# Substitutions in a minibinder against a Nocardiaceae single-stranded DNA-binding protein

Target, a single-stranded DNA-binding protein from Nocardiaceae: MAEAPDPDRENPAAYEVLSERDFALLVKDPDSAVGRKIVLFGVVTQFDAATGTRQFRADTGPIQLESAYAYNQNTAVEARDAALVADVVEDDVVKMYVEVGGSVSYDTQIGGRTTVPGVIVNMIEIVD

Starting minibinder, 93 residues: NRREEMREILASIMEDILKAGDSEEAFKKAIRKLRRLAEYNSRIGKFADKLEGYEEKNAKEKMEALRAFVRRFLRRDDDSDDFIDREIEKLDQ

The two are predicted to dock like this:
């Protein structure tokens, strides 16, 4: 059984830029949007041993904002390939071409559990 | 249970800070709330002192930074001490 090819994975034109409203609807139910290719902007909020070698957290949004502090959607990000994010660190401002992966849950250091949209990065740029 | 209750109080105060507006009065109230948390982690008090002393920024800019700090603190799944130290260093730039 072979993995299906995806000719659009590395094609930026295949990625949808969402309005704020459409993004808000997507993040309410990410499981219903699995496989959608979208553009996200954001700031890397955690990328360390706790998140993994190619997994990080970012605060994201569908449009580029002037202040990194303005991004407010906690998002779990996994790179398709670790090489894509080898130079990415916490606090980097990024533009990402992502595939929606559904919901991701993790335990926080303050003793709670949080569930956030999860995405798979196929292309990424540091924009600052 | 005692540790759990302390975490709930900390989280409650931080959630209140996230709801604050952008006025100078809102910033002053938020800083007072944040300083109460220094009893639980003195680094939080240091962050509050640094941010309040950052007079080159207006209240809106300081509130944006404060809310970003609080969001990141609440969302991390690692030890918070190193995180808070790094956030303090950013203010020293």

The site consisted mainly of strands and loops. Binder helix 4 lay against target Tyr69 and reached target Asp59, Asn74 and Tyr106, while the following loop met target Gln46, Arg57 and Gln109. Helices 1 and 4 both touched target Ile110, and helix 5 faced the target's acidic Glu90 and Asp91.

All structures and effects on binding described here came from computation, not experiment. Each mutant was built from, and compared with, the best binder up to that point, termed the working design.

## p.Arg75Glu

The helix 4 substitution p.Arg75Glu produced a large predicted gain. Arg75 had formed a salt bridge with target Asp59. Glu75 instead hydrogen-bonded to target Asn74 and kept the backbone bond to target Tyr106. Binder Arg72 switched from target Asp91 to Asp59, so the gain may reflect a new polar contact made without leaving that acid unpaired. This mutant became the working design.

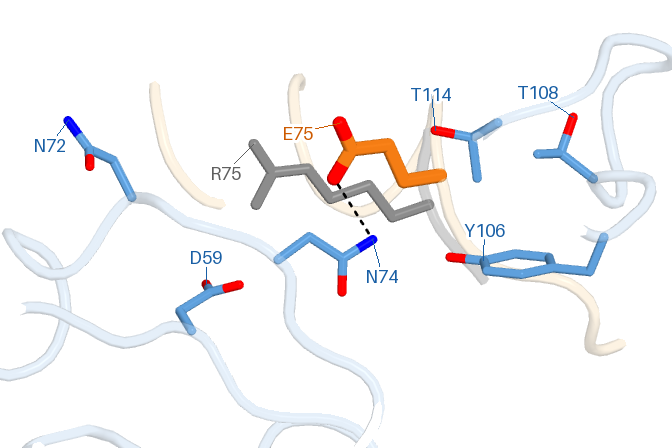
The p.Arg75Glu site, with the old side chain in gray, the new in orange, and target residues including Asp59, Asn74 and Tyr106 in blue. Dashes in these pictures mark polar contacts in a single prediction; the text follows the consensus of the predictions, so the two can differ.

## p.Arg3Tyr

With p.Arg3Tyr in helix 1, the mutant was a poorer predicted binder. Tyrosine rested against target Ile110 as arginine had, but binder Met6 lost its contact there, and binder Lys90 lost its salt bridge to target Glu90. The ring apparently offered nothing in compensation.

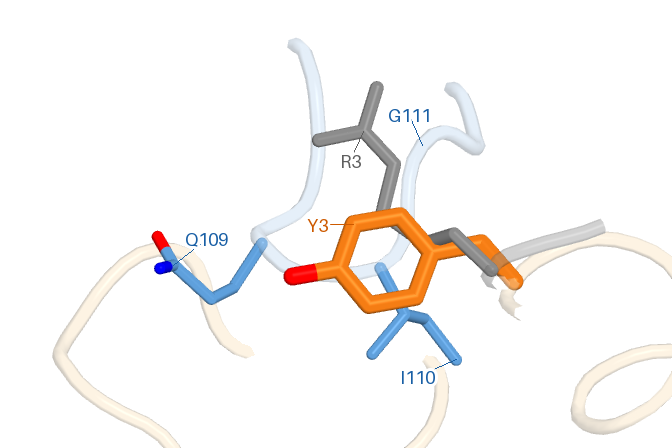
The p.Arg3Tyr substitution beside target Gln109, Ile110 and Gly111.

## p.Asp82Arg

The charge reversal p.Asp82Arg was predicted to be tolerated, with essentially no change. Neither side chain at this loop position engaged the target steadily. Elsewhere, a new salt bridge from binder Arg86 to target Asp91 may have offset the one lost between binder Lys90 and target Glu90. The substitution was not kept.

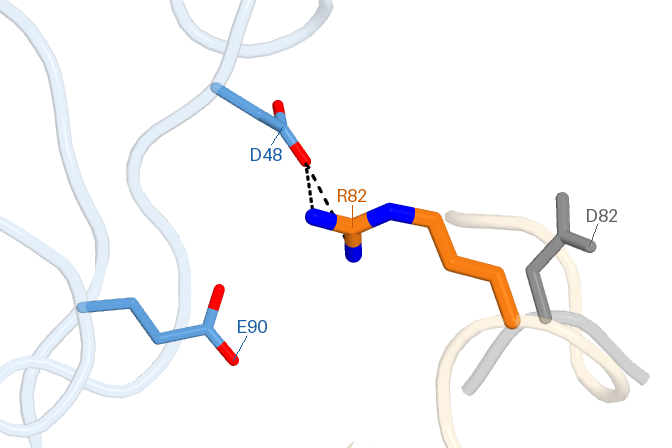
The p.Asp82Arg substitution with target Asp48 and Glu90.

## p.Asp77Pro

In the loop after helix 4, p.Asp77Pro was computed to be favorable. Aspartate had paired with target Arg57 and leaned on target Tyr106; proline gave up the salt bridge and packed against both. Its ring may suit that surface while restricting the loop backbone. Binder Asp78 also gained a hydrogen bond to target Gln46, although binder Arg76 now lay near the like-charged target Arg57. Pro77 was carried forward.

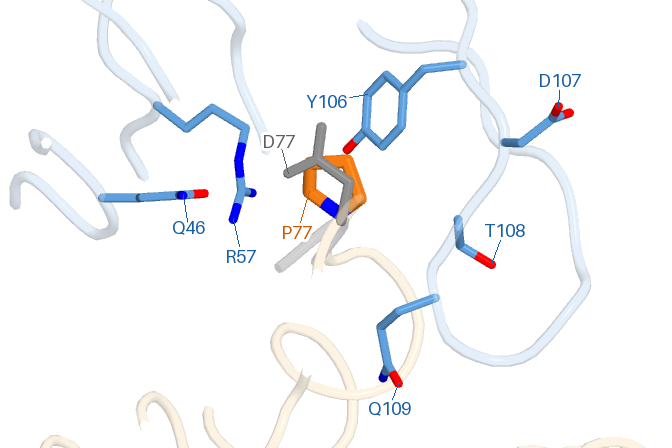
The p.Asp77Pro site, including target Gln46, Arg57 and Tyr106.

## p.Val70Gly

A large predicted loss followed p.Val70Gly, and the mutant could not be placed reliably on the target. Val70 had made no steady target contact, so the cause was probably indirect: glycine favors helices poorly and may have destabilized helix 4.

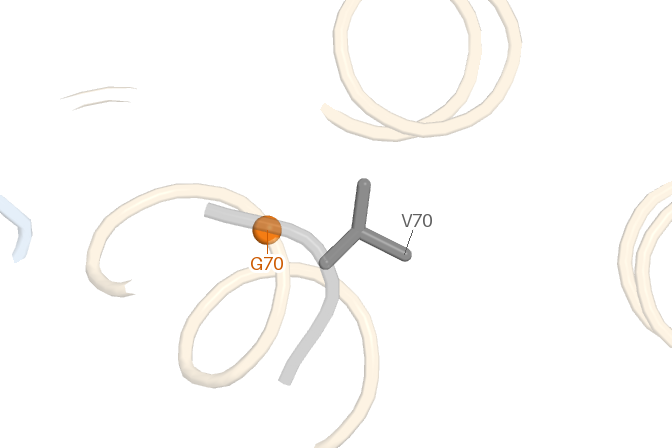
The p.Val70Gly mutant laid onto the working design's pose, with no target residue near enough to draw.

## p.Lys90Met

On helix 5, p.Lys90Met was expected to reduce affinity sharply. Lysine had lain against target Glu90 and Asp91, forming a salt bridge with the former. Methionine touched target Tyr69 and Asp91, but a neutral chain was presumably a poor partner for this acidic patch.

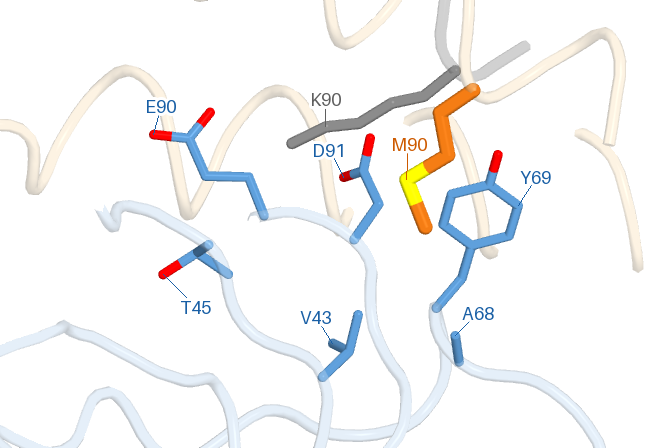
The p.Lys90Met substitution among target Tyr69, Glu90 and Asp91.

## p.Glu75Leu

The p.Glu75Leu mutant was a far poorer predicted binder. Leucine preserved the backbone bond to target Tyr106 and touched target Asn74, but could not reproduce glutamate's hydrogen bond to it. Binder Phe73 also lost contact with target Ile110. Filling the space at position 75 thus seemed insufficient without the polar group.

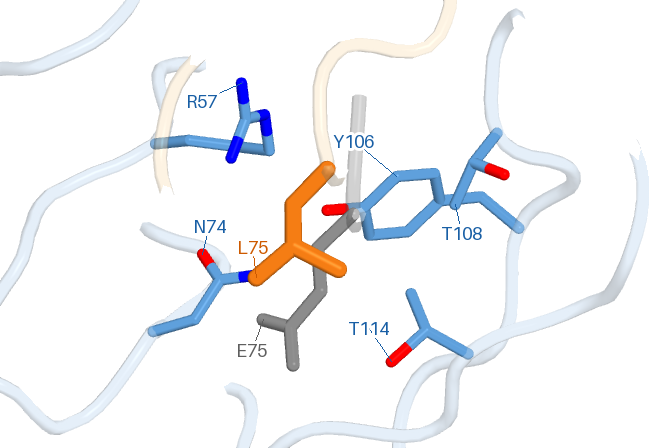
The p.Glu75Leu site with target Asn74, Tyr106 and Thr114.

## p.Arg7Gln/p.Glu64Asn/p.Pro77Ala

Together, p.Arg7Gln/p.Glu64Asn/p.Pro77Ala were predicted to be severely damaging. Gln7 stayed against target Ile110 but lacked arginine's hydrogen bonds to the backbone of target Ile110 and Gly111. Asn64 only grazed target Tyr69, where glutamate had packed. Ala77 exchanged proline's contacts with target Arg57 and Tyr106 for a backbone bond to target Gln46. The loss could not be assigned to any one substitution.

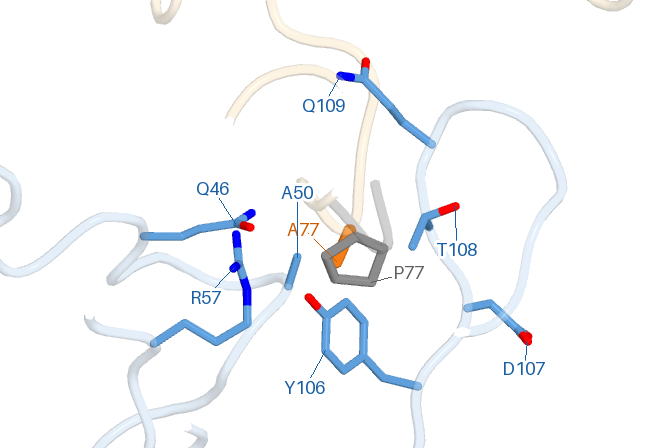
The p.Pro77Ala substitution with target Gln46, Arg57 and Tyr106.

## p.Glu64Asp/p.Glu75Asp/p.Gln93Met

The combination p.Glu64Asp/p.Glu75Asp/p.Gln93Met was computed to be strongly unfavorable. The shorter Asp64 scarcely reached target Tyr69 and Ala70, and Met93 lost glutamine's marginal contact with target Asp91. Asp75 retained the bonds to target Asn74 and Tyr106, while binder Arg71 lost its salt bridge to target Asp59. Conserving charge was not enough, though the individual effects remained unresolved.

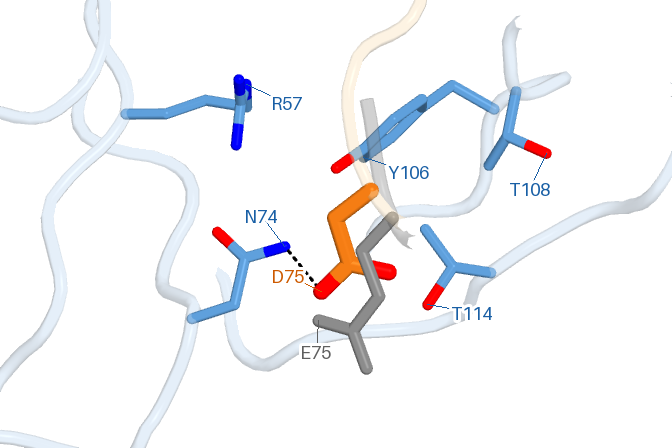
The p.Glu75Asp substitution near target Arg57, Asn74 and Tyr106.

## p.Gln93Lys

At the C-terminus, p.Gln93Lys left predicted binding about the same. Lysine turned a glancing contact with target Asp91 into a salt bridge. An ion pair at a chain end may scarcely repay the cost of ordering and desolvating it. The working design kept Gln93.

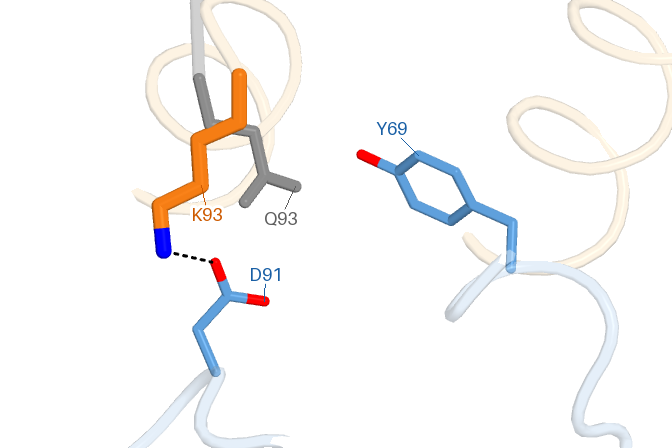
The p.Gln93Lys substitution beside target Tyr69 and Asp91.

## p.Ile17Leu/p.Arg76Glu/p.Asp79Leu

The mutant p.Ile17Leu/p.Arg76Glu/p.Asp79Leu was a better predicted binder. Glu76 replaced a like-charge approach to target Arg57 with a salt bridge and kept the backbone bond to target Gln109. Leu79 settled against target Ala50, whereas aspartate had merely brushed target Gln109. Neither residue at position 17 contacted the target steadily.

Binder Pro77 and Ser80 also gained backbone bonds to target Gln109, as binder Phe73 lost its own. Better charge matching and loop packing were plausible causes, but no substitution was tested alone. All three entered the working design.

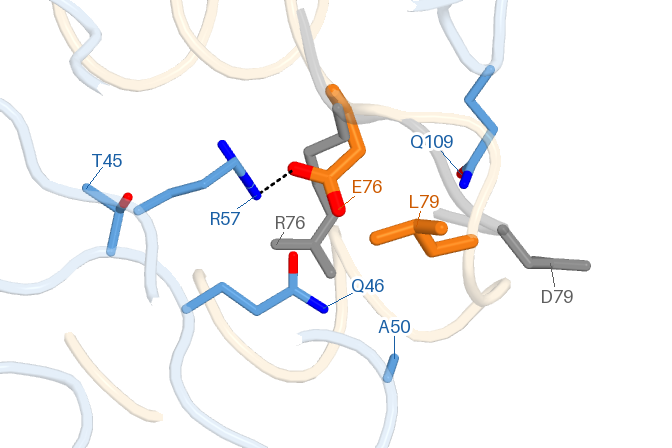
The p.Arg76Glu/p.Asp79Leu substitutions with target Ala50, Arg57 and Gln109.

## p.Glu64Thr/p.Glu75Ser/p.Asp78Asn

Introducing p.Glu64Thr/p.Glu75Ser/p.Asp78Asn caused a large predicted loss and left no dependable model of the complex. Previously, binder Glu64 had hydrogen-bonded to target Ser67, Glu75 to target Asn74, and the Asp78 backbone to that of target Asp107. Shortening the glutamates may have broken their bonds, but the new contacts could not be assessed.

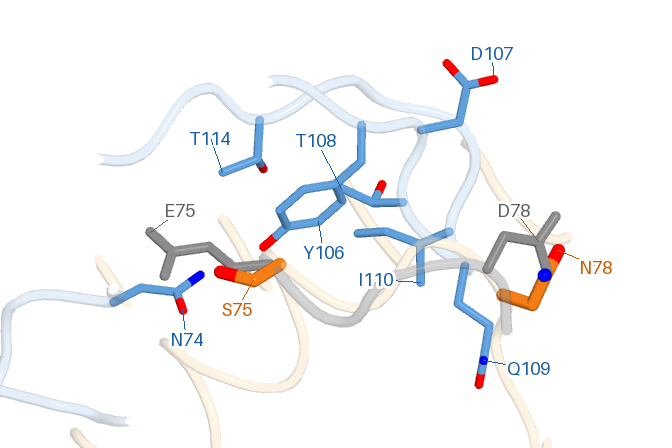
The p.Glu75Ser/p.Asp78Asn substitutions laid onto the working design's pose, near target Asn74, Asp107 and Gln109.

## p.Phe73Tyr

Adding a hydroxyl through p.Phe73Tyr was expected to reduce affinity greatly. Both rings contacted target Ile110, but binder Leu10 lost its contact with that residue, and binder Arg71 lost its bonds to the backbone of target Tyr71 and Asn72. The hydroxyl may have disturbed how helices 1 and 4 sat together.

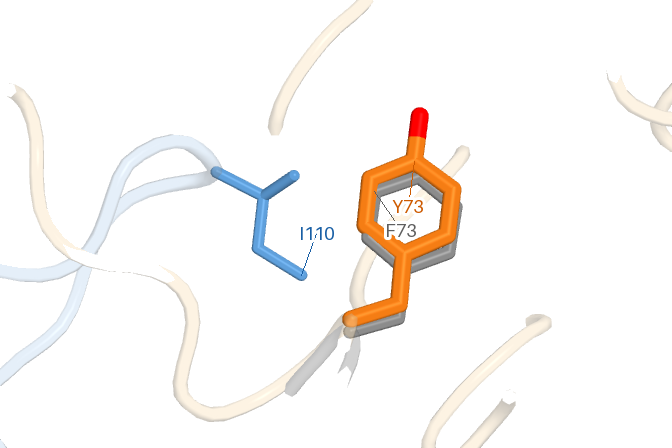
The p.Phe73Tyr substitution beside target Ile110.

## p.Arg7Val/p.Lys90Arg/p.Gln93Ile

The set p.Arg7Val/p.Lys90Arg/p.Gln93Ile yielded a much poorer predicted binder. Val7 touched target Ile110 but lost arginine's bonds to that loop's backbone. Arg90 kept lysine's bonds to target Thr45 and Glu90 and added a salt bridge to target Asp91, which Ile93, like glutamate's amide counterpart Gln93 before it, hardly reached. Binder Phe73 and Pro77 lost their packing against target Ile110 and Arg57, respectively. These losses may have outweighed the new contacts, although no single cause was isolated.

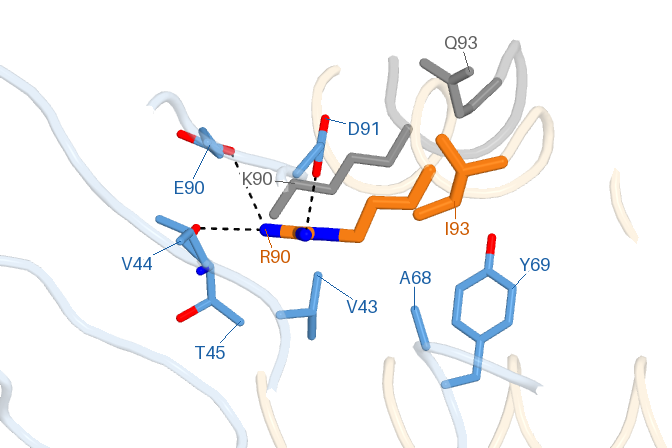
The p.Lys90Arg/p.Gln93Ile substitutions with target Thr45, Tyr69, Glu90 and Asp91.

## p.Lys90Tyr

The substitution p.Lys90Tyr was predicted to be highly damaging, and no trustworthy binding arrangement emerged. Lysine had bonded to the backbone of target Thr45 and paired with target Glu90. As with methionine, removal of the positive charge was a likely cause, perhaps compounded by the ring's bulk.

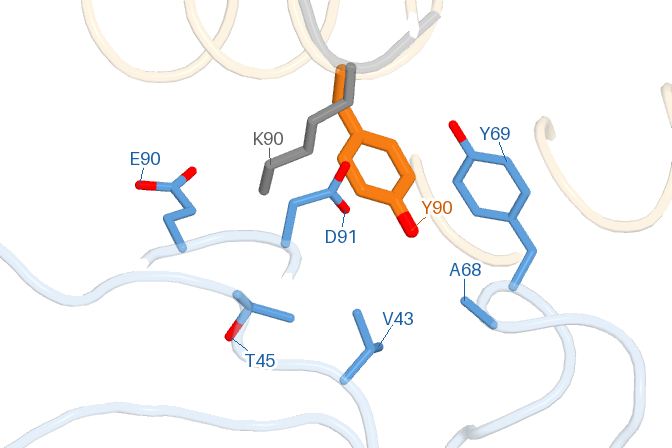
The p.Lys90Tyr mutant laid onto the working design's pose, with target Thr45, Glu90 and Asp91.

## p.Arg3Tyr/p.Met6Leu/p.Glu75Asp

In combination, p.Arg3Tyr/p.Met6Leu/p.Glu75Asp were computed to be very unfavorable, leaving the binder's position uncertain. Arg3 had bonded to the backbone of target Gln109, Met6 had lacked a steady target contact, and Glu75 had engaged target Asn74, Tyr106 and Thr114. Tyr3 had already been unfavorable alone and Asp75 within a group, so either might have contributed, as might Leu6.

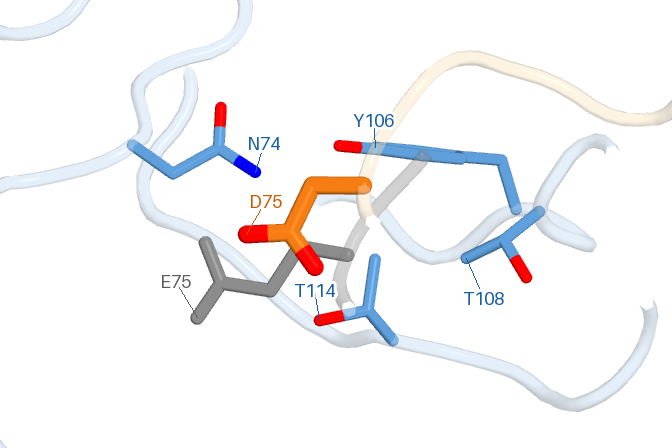
The p.Glu75Asp substitution with target Asn74, Tyr106, Thr108 and Thr114.

## The design carrying p.Ile17Leu/p.Arg75Glu/p.Arg76Glu/p.Asp77Pro/p.Asp79Leu

The best design overall had a confidently modelled interface and was a far better predicted binder than the starting protein.

Its sequence: NRREEMREILASIMEDLLKAGDSEEAFKKAIRKLRRLAEYNSRIGKFADKLEGYEEKNAKEKMEALRAFVRRFLEEPDLSDDFIDREIEKLDQ

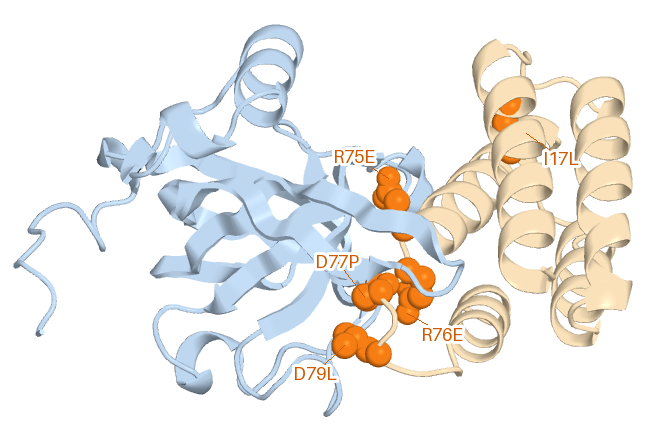
The whole final complex, with the target in pale blue, the binder in pale orange, and side chains differing from the start as orange spheres.

The predictions favored an interface centered on the end of binder helix 4 and the following loop. Glutamate at position 75, hydrogen-bonded to target Asn74, and proline at 77, against target Arg57 and Tyr106, each had support from a single substitution. An acid at 76 facing target Arg57 and a leucine at 79 against target Ala50 were supported only jointly, together with Leu17.

Around this center, the models favored a positive side chain at binder position 90, with lysine meeting target Glu90, and binder Phe73 and Arg3 beside target Ile110. Evidence for keeping the long polar side chains of binder Arg7 and Glu64 came only from combined mutants. Binder Arg71 and Arg72 paired with target Asp59, and binder Ala65 and Ala68 lay against target Tyr69, but these positions were never varied.

The predictions argued against glycine at binder position 70, tyrosine at 3 or 73, neutral replacements at 90, and arginine or leucine at 75, where shorter polar residues were also suspect. Extra positive charge at 82 or 93 brought no predicted benefit.